# Exploring a minibinder interface on an Opitutaceae metallopeptidase

The target, a metallopeptidase family protein from Opitutaceae, possibly a single domain of it: MTLNDLRKIAAAEISATIAELSPPLRPHAERIPVLCHDHPSPEILGAEFEPDILGLFVGPAHGDSIGDEVGPPTQILLFLSNLWDYAEHDRETFLDEVHITYLHELGHYFGWDEDDLAERDLD

The starting binder, 88 residues long: SIRLGGMSPEQARELLEQLEAAREALETGDPEALRAYYELLRSTGEEYPDLAEPVEAQIAALAQAEDPLDVVHGPVDAILREYLREQQ

Predicted starting complex, target first:
């Protein structure tokens, strides 16, 4: 599996995940770009994150009114090599983890806390 | 429902195909492919005002990515796919 192979199957899984969302949520999810990196860069990690993180939500959440300030735009990051390694190089497990990780990060956009995410089996 | 004023389902299908082809061209590494992709996105937002904000979000993601192929879910593509799904 090349990086580009992983991008393509992850893209398909993300599209299917969005299509499964309830009608009130789906239009919001459609409008949030998803970037799939090989690994998190040193800039992304800073001092805060472990190098094996699977995904990250960045930028303003839903309902934030600070769009005039300088900062990253709303986006979801997935780290394909970390996801692939976590899945022990199994395609079905990788796609399941893409699904779960994407929804976890999307949950942060909606302001769901870790308890909300756990109730939805997204921890 | 998604509303895309001034766009027929045939125009949406053709635009999706153009976006797919423009993204695939990035795999060649040709810097002109990236310029063409940006131009397609910008012209889309100009022609179809309902897509202007999604276009800006997609362009911002492309500009921040180390590799434009990292942007695996673009809002413009997603909205067009849902529009077409609703037209069935």
């Amino acid at each position: 599996m090349t990086l580009n192979d992983l991008r393509k199957i992850a893209a398909a899984e993300i599209s299917a995940t969005i299509a499964e969302l309830s009608p009130p949520l789906r239009p919001h999810a459609e409008r949030i770009p998803v970037l799939c990196h090989d690994h998190p860069s040193p800039e992304i990690l800073g001092a805060e994150f472990e190098p094996d993180i699977l995904g990250l939500f960045v930028g303003p959440a839903h309902g934030d009114s600070i769009g005039d300030e300088v900062g990253p735009p709303t986006q979801i990051l997935l780290f394909l090599s970390n996801l692939w390694d976590y899945a022990e190089h199994d395609r079905e497990t990788f796609l399941d983890e893409v699904h779960i990780t994407y929804l976890h990060e999307l949950g942060h956009y909606f302001g769901w806390d870790e308890d909300d995410l756990a109730e939805r089996d997204l921890d | 429902s998604i509303r895309l004023g001034g766009m027929s389902p045939e125009q949406a299908r053709e635009l999706l195909e153009q976006l797919e082809a423009a993204r695939e061209a990035l795999e060649t590494g040709d810097p002109e492919a990236l310029r063409a992709y940006y131009e397609l996105l910008r012209s889309t937002g100009e022609e179809y005002p309902d897509l202007a904000e999604p276009v800006e979000a997609q362009i911002a993601a492309l500009a921040q990515a180390e590799d434009p192929l990292d942007v695996v879910h673009g809002p413009v593509d997603a909205i067009l796919r849902e529009y077409l799904r609703e037209q069935q």

The site spanned the target's helical residues Arg7, Ile14, Ile18, Glu30 and Arg31, and a strand running from Val34 to Cys36. A binder loop lay along that strand, flanked by the binder's third and fourth helices.

All the structures and binding effects we will discuss were computed, and none was measured at the bench. Each design added mutations to the reference, meaning the best binder up to that point, and was compared with it.

## 1. Positions 71, 73 and 81

We began with p.Val71Ile, p.His73Phe and p.Arg81Glu, and the predicted effect was strongly negative. The binder's His73 had touched target Ile14, Ile18 and Val34 while hydrogen-bonding to the backbone of Glu30 and Val34. Phenylalanine still reached the isoleucines but lost those bonds, and neighboring binder Val72 also let go of the strand. Binder Ile71 kept the contact with target Leu35, and binder Glu81 gained a hydrogen bond to target Ser15. The disrupted strand pairing was the likeliest cost.

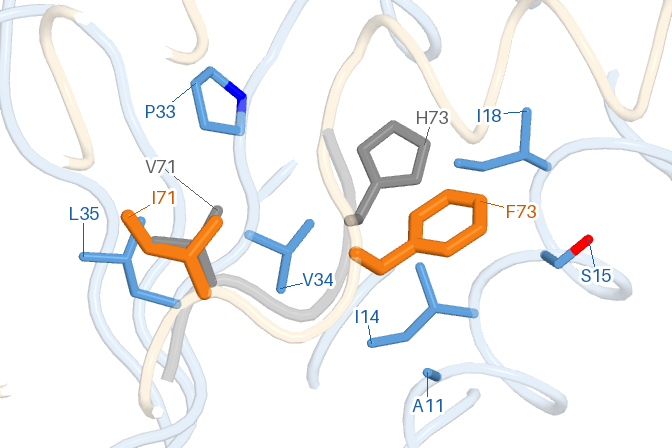
Binder p.His73Phe and p.Val71Ile near target Ile14, Ile18, Val34 and Leu35, with old side chains gray, new ones orange and target residues blue. The close-ups each come from a single predicted structure, whose polar contacts are dashed; the discussion ignores those that don't recur across predictions.

## 2. Positions 2, 64 and 73

The combination of p.Ile2Met, p.Gln64Glu and p.His73Asn was predicted to be damaging. Binder Asn73 preserved the backbone pairing with target Val34 but lost Ile18 and the bond to Glu30. Binder Glu64 gave up a hydrogen bond to target Gln75, while position 2 had hardly been involved. Either polar loss could have contributed.

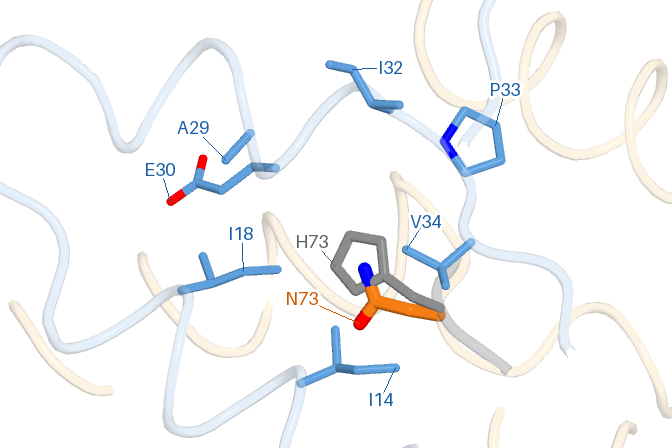
Binder p.His73Asn beside target Ile14, Ile18, Glu30 and Val34.

## 3. Positions 2, 67 and 70

Next came p.Ile2His, p.Asp67Tyr and p.Asp70Tyr, with a severely negative predicted effect. The complex could not be modelled reliably. Both binder aspartates had formed salt bridges with target Arg7, so replacing them with bulky, neutral rings plausibly removed an electrostatic anchor.

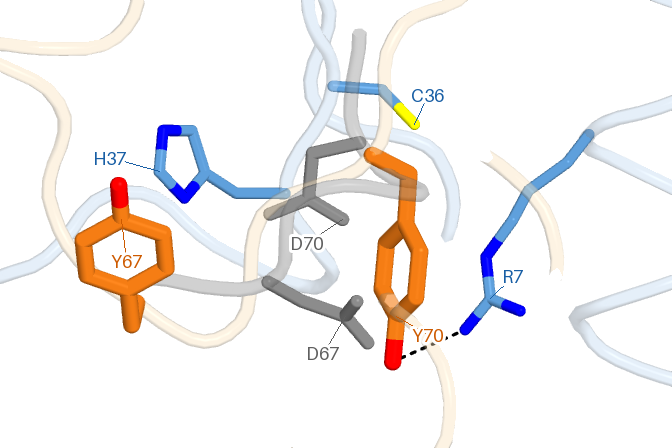
Binder p.Asp70Tyr and p.Asp67Tyr near target Arg7, Cys36 and His37.

## 4. Position 57

On its own, p.Ala57Arg was predicted to be advantageous. The alanine, on the binder's third helix, had only grazed target Arg31 and Pro33. Arginine lay against Arg31 and hydrogen-bonded to its backbone. Why put one arginine beside another? A long side chain can reach a backbone carbonyl, and here that apparently outweighed any charge repulsion. This design became the reference.

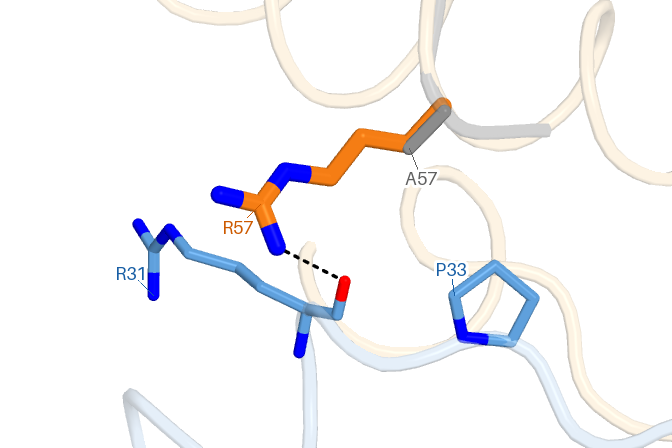
Binder p.Ala57Arg beside target Arg31 and Pro33.

## 5. Positions 60, 73 and 75

For p.Ala60Leu, p.His73Leu and p.Pro75Phe, the predicted effect was sharply negative, and no dependable binding arrangement emerged. Leucine could not supply the side-chain hydrogen bond of binder His73. Binder Pro75 had rested against target Arg31 and Pro33, where phenylalanine may have been too large, but the causes could not be separated.

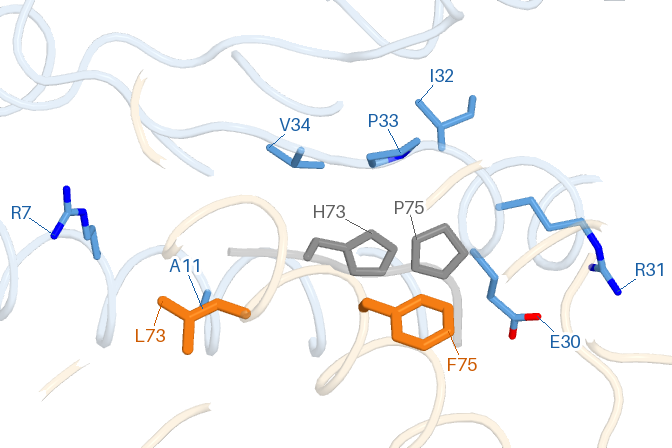
Binder p.His73Leu and p.Pro75Phe, overlaid on the reference pose, near target Glu30, Arg31, Pro33 and Val34.

## 6. Positions 70, 72 and 82

Together, p.Asp70Ser, p.Val72Ile and p.Glu82Arg had a positive predicted effect. Binder Ile72 retained valine's contacts and extended to target Ala11 and Ile14, suggesting a better hydrophobic fit. On the binder's fourth helix, Glu82 had bridged to target Arg26 but sat close to the like-charged Glu30. Arginine paired with Glu30 instead, although it now lay near target Arg31.

Binder Ser70 kept the backbone bond to target Cys36 while losing the links to Arg7 and His37. No single mutation could take the credit, and all three entered the reference.

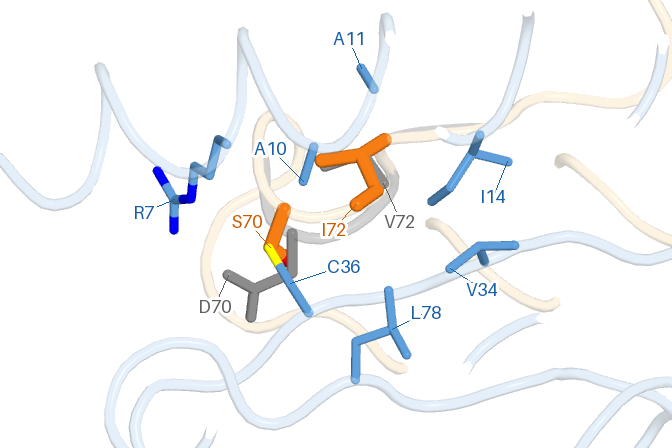
Binder p.Val72Ile and p.Asp70Ser among target Arg7, Ala11, Ile14, Val34 and Cys36.

## 7. Positions 60, 73 and 82

The set p.Ala60Leu, p.His73Tyr and p.Arg82Lys was predicted to be highly damaging. Its placement on the target was uncertain. Lysine preserved the charge facing target Glu30, so suspicion fell more on the larger ring at binder position 73, or on leucine crowding target Pro73, which binder Ala60 had touched.

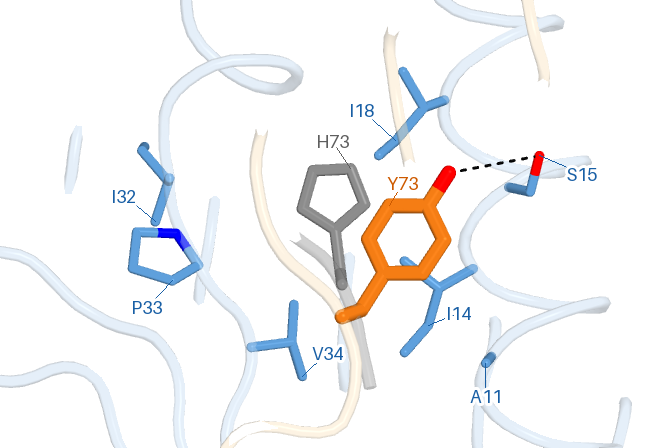
Binder p.His73Tyr near target Ile14, Ile18 and Val34.

## 8. Positions 28, 56 and 70

We then came to p.Thr28Ser, p.Glu56Arg and p.Ser70Asp, predicted to be advantageous as a group. Restoring the binder's Asp70 recovered its salt bridge with target Arg7, and binder Leu69 again leaned against that arginine. Positions 28 and 56 made no lasting target contact before or after. The salt bridge was therefore the most direct explanation, though it was not tested alone. All three mutations were carried forward.

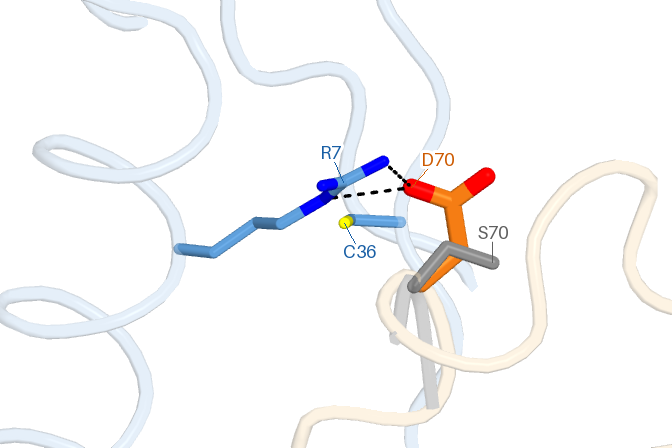
Binder p.Ser70Asp beside target Arg7 and Cys36.

## 9. Positions 72, 78 and 82

With p.Ile72Phe, p.Ala78Phe and p.Arg82Lys, the predicted effect was heavily negative, leaving no trustworthy complex to inspect. Binder Ile72 had nestled between the target's first helix and its strand, while binder Ala78 had met target Glu30. Either spot may have lacked room for an aromatic ring.

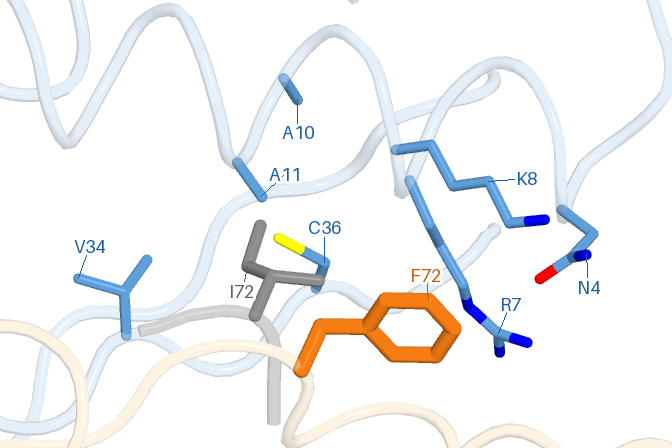
Binder p.Ile72Phe among target Arg7, Ala11, Val34 and Cys36.

## 10. Position 73

The single mutation p.His73Thr was predicted to be very damaging. Threonine still touched target Ile14 and Val34 and maintained the backbone pairing, but it lost Ile18 and the hydrogen bond to Glu30's backbone. A new salt bridge from binder Glu86 to target Arg26 did not compensate. Histidine's combination of reach and hydrogen bonding thus appeared to matter beyond the strand pairing itself.

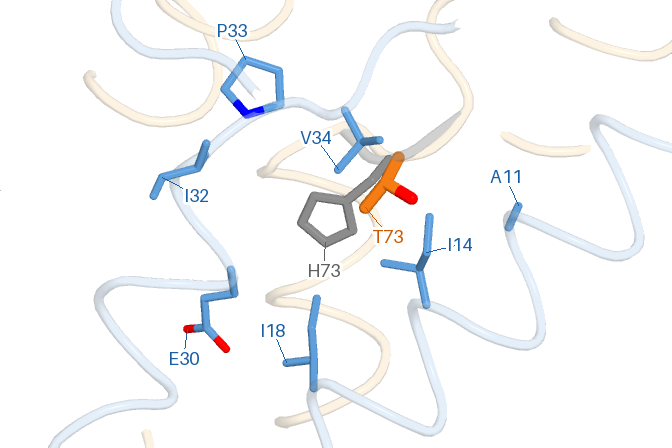
Binder p.His73Thr beside target Ile14, Ile18, Glu30 and Val34.

## 11. Position 57

A negative predicted effect followed p.Arg57Gln. The binder's arginine had bonded to the backbone of target Arg31 and rested against Pro33. Glutamine merely brushed them, much as alanine had. It can donate hydrogen bonds, but was probably too short to do so here.

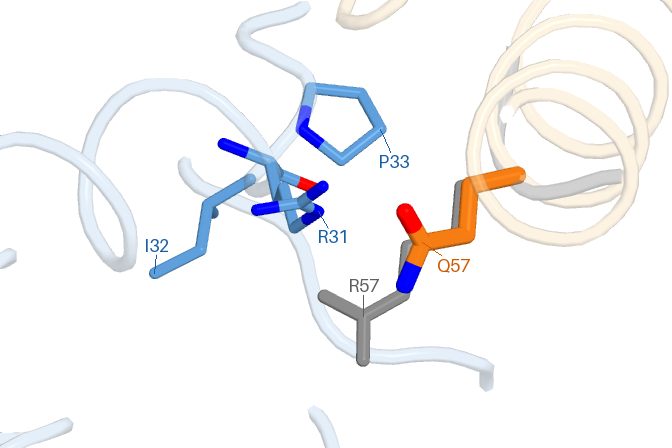
Binder p.Arg57Gln near target Arg31 and Pro33.

## 12. Positions 69, 70 and 78

Combining p.Leu69Arg, p.Asp70Phe and p.Ala78Asn was predicted to be severely damaging, and the binder could not be positioned with confidence. These mutations removed an acidic partner of target Arg7 and put a positive charge where leucine had lain against it. Repulsion was a reasonable suspect, although the change facing target Glu30 could also have contributed.

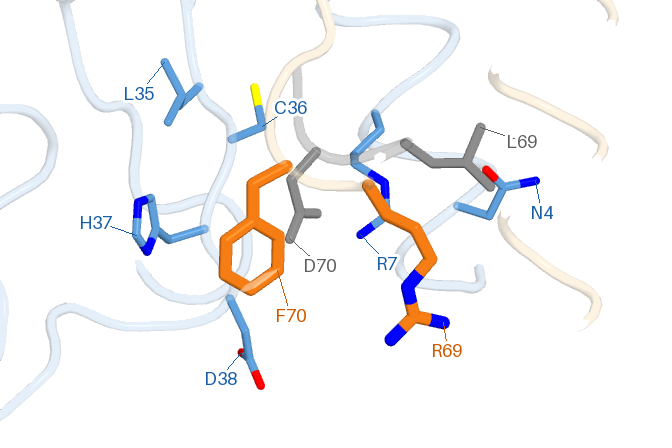
Binder p.Asp70Phe and p.Leu69Arg near target Arg7, Cys36 and His37.

## 13. Position 70

For p.Asp70Glu, the predicted effect was negative. Glutamate kept the backbone bond to target Cys36 and gained a hydrogen bond to His37, but lost the salt bridge to Arg7. Binder Leu69 also left target Arg7, and binder Ile72 left target Ile14. The charge was unchanged, so the extra methylene presumably spoiled the geometry.

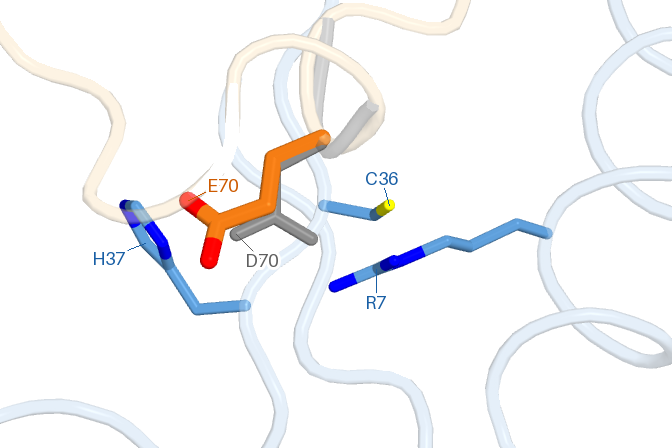
Binder p.Asp70Glu beside target Arg7, Cys36 and His37.

## 14. Position 64

The mutation p.Gln64Phe was predicted to be strongly damaging. On the binder's third helix, it exchanged a hydrogen bond to target Gln75 for contact with target Pro72, and binder Arg57 shifted away from target Pro33. A polar partner seemed to suit this edge better, although the contacts did not fully explain so large an effect.

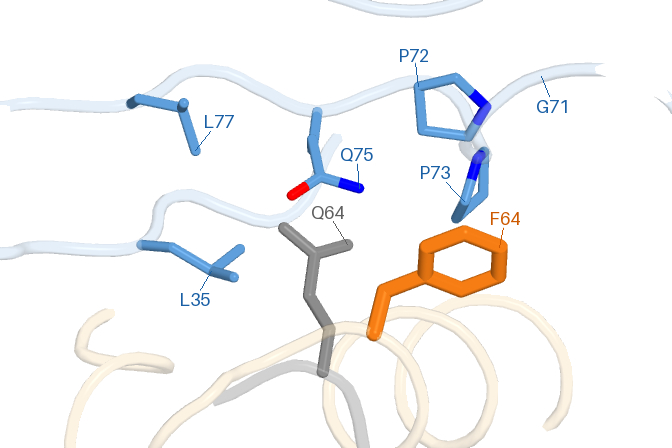
Binder p.Gln64Phe near target Pro72, Pro73 and Gln75.

## 15. Position 73

When p.His73Asp was tried, the predicted effect was large and negative, with no credible bound structure. Aspartate would bring a negative charge beside target Ile14 and Ile18. It also could not ordinarily donate the hydrogen bond that histidine had offered to the backbone of target Glu30.

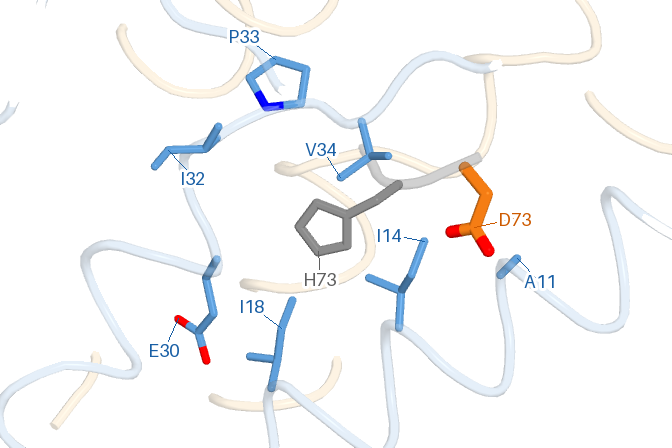
Binder p.His73Asp, overlaid on the reference pose, near target Ile14, Ile18 and Glu30.

## 16. Positions 27, 57 and 61

Taken together, p.Glu27Met, p.Arg57Ala and p.Ala61Asp were predicted to be highly damaging. The binding mode was left unresolved. The mutations removed binder Glu27's salt bridge partnership with target Lys8 and the side chain that had reached target Arg31. They also placed a charge where alanine had met target Pro33 and Leu35. Any of these could have contributed.

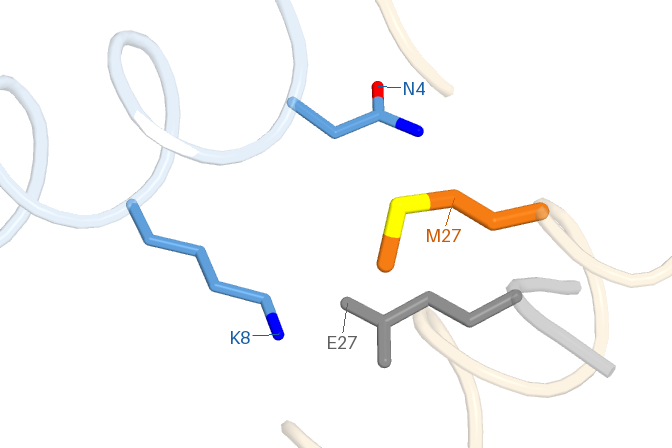
Binder p.Glu27Met near target Asn4 and Lys8.

## 17. Position 61

For p.Ala61Arg, the predicted effect was strongly negative, and the model offered no reliable docking. The alanine on the binder's third helix had sat against the nonpolar Pro33 and Leu35 of the target. A long, charged side chain probably could not fit there.

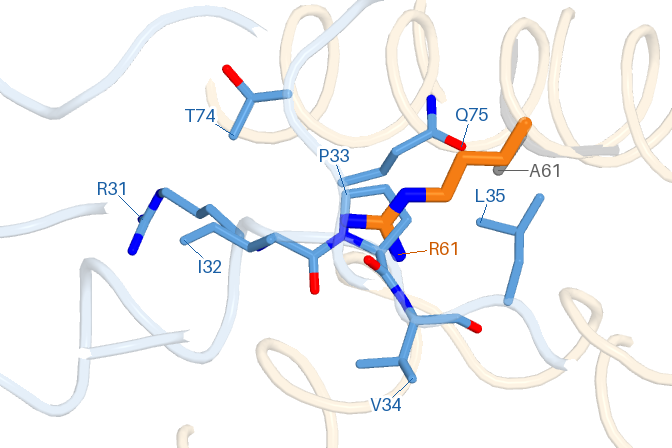
Binder p.Ala61Arg, overlaid on the reference pose, near target Pro33, Leu35 and Gln75.

## What this target wants from a binder

Design 8 was the best overall, with a confidently modelled interface and a strongly positive predicted effect relative to the start. It carried p.Thr28Ser, p.Glu56Arg, p.Ala57Arg, p.Val72Ile and p.Glu82Arg.

Its sequence: SIRLGGMSPEQARELLEQLEAAREALESGDPEALRAYYELLRSTGEEYPDLAEPVRRQIAALAQAEDPLDVIHGPVDAILRRYLREQQ

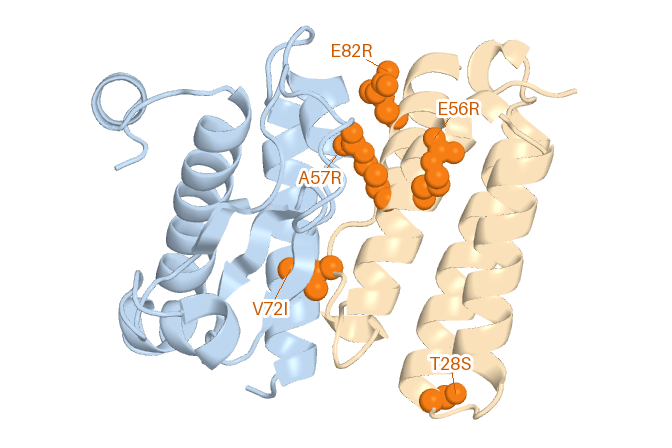
The final complex, with the target pale blue, the binder pale orange and side chains that differ from the start as orange spheres.

The predictions favored a binder loop paired with the target's strand at Val34 and Cys36. Within it, they favored histidine at 73, both touching the target's isoleucines and bonding to Glu30's backbone. Every design replacing it fared worse. Isoleucine at 72 appeared to suit the hydrophobic groove, and aspartate at 70 engaged target Arg7 where glutamate did not, with binder Asp67 and Leu69 alongside.

On the binder's third helix, the predictions favored a long hydrogen-bond donor, arginine, at 57, a small alanine at 61 and a polar glutamine at 64. Binder Glu27 and Arg82 complemented target Lys8 and Glu30, though neither was tested alone.

The changes to avoid, by these predictions, were replacing binder His73, adding bulk or charge at 61, putting aromatic rings at 64 or, less certainly, along the loop, and stripping the acidic side chains away from target Arg7.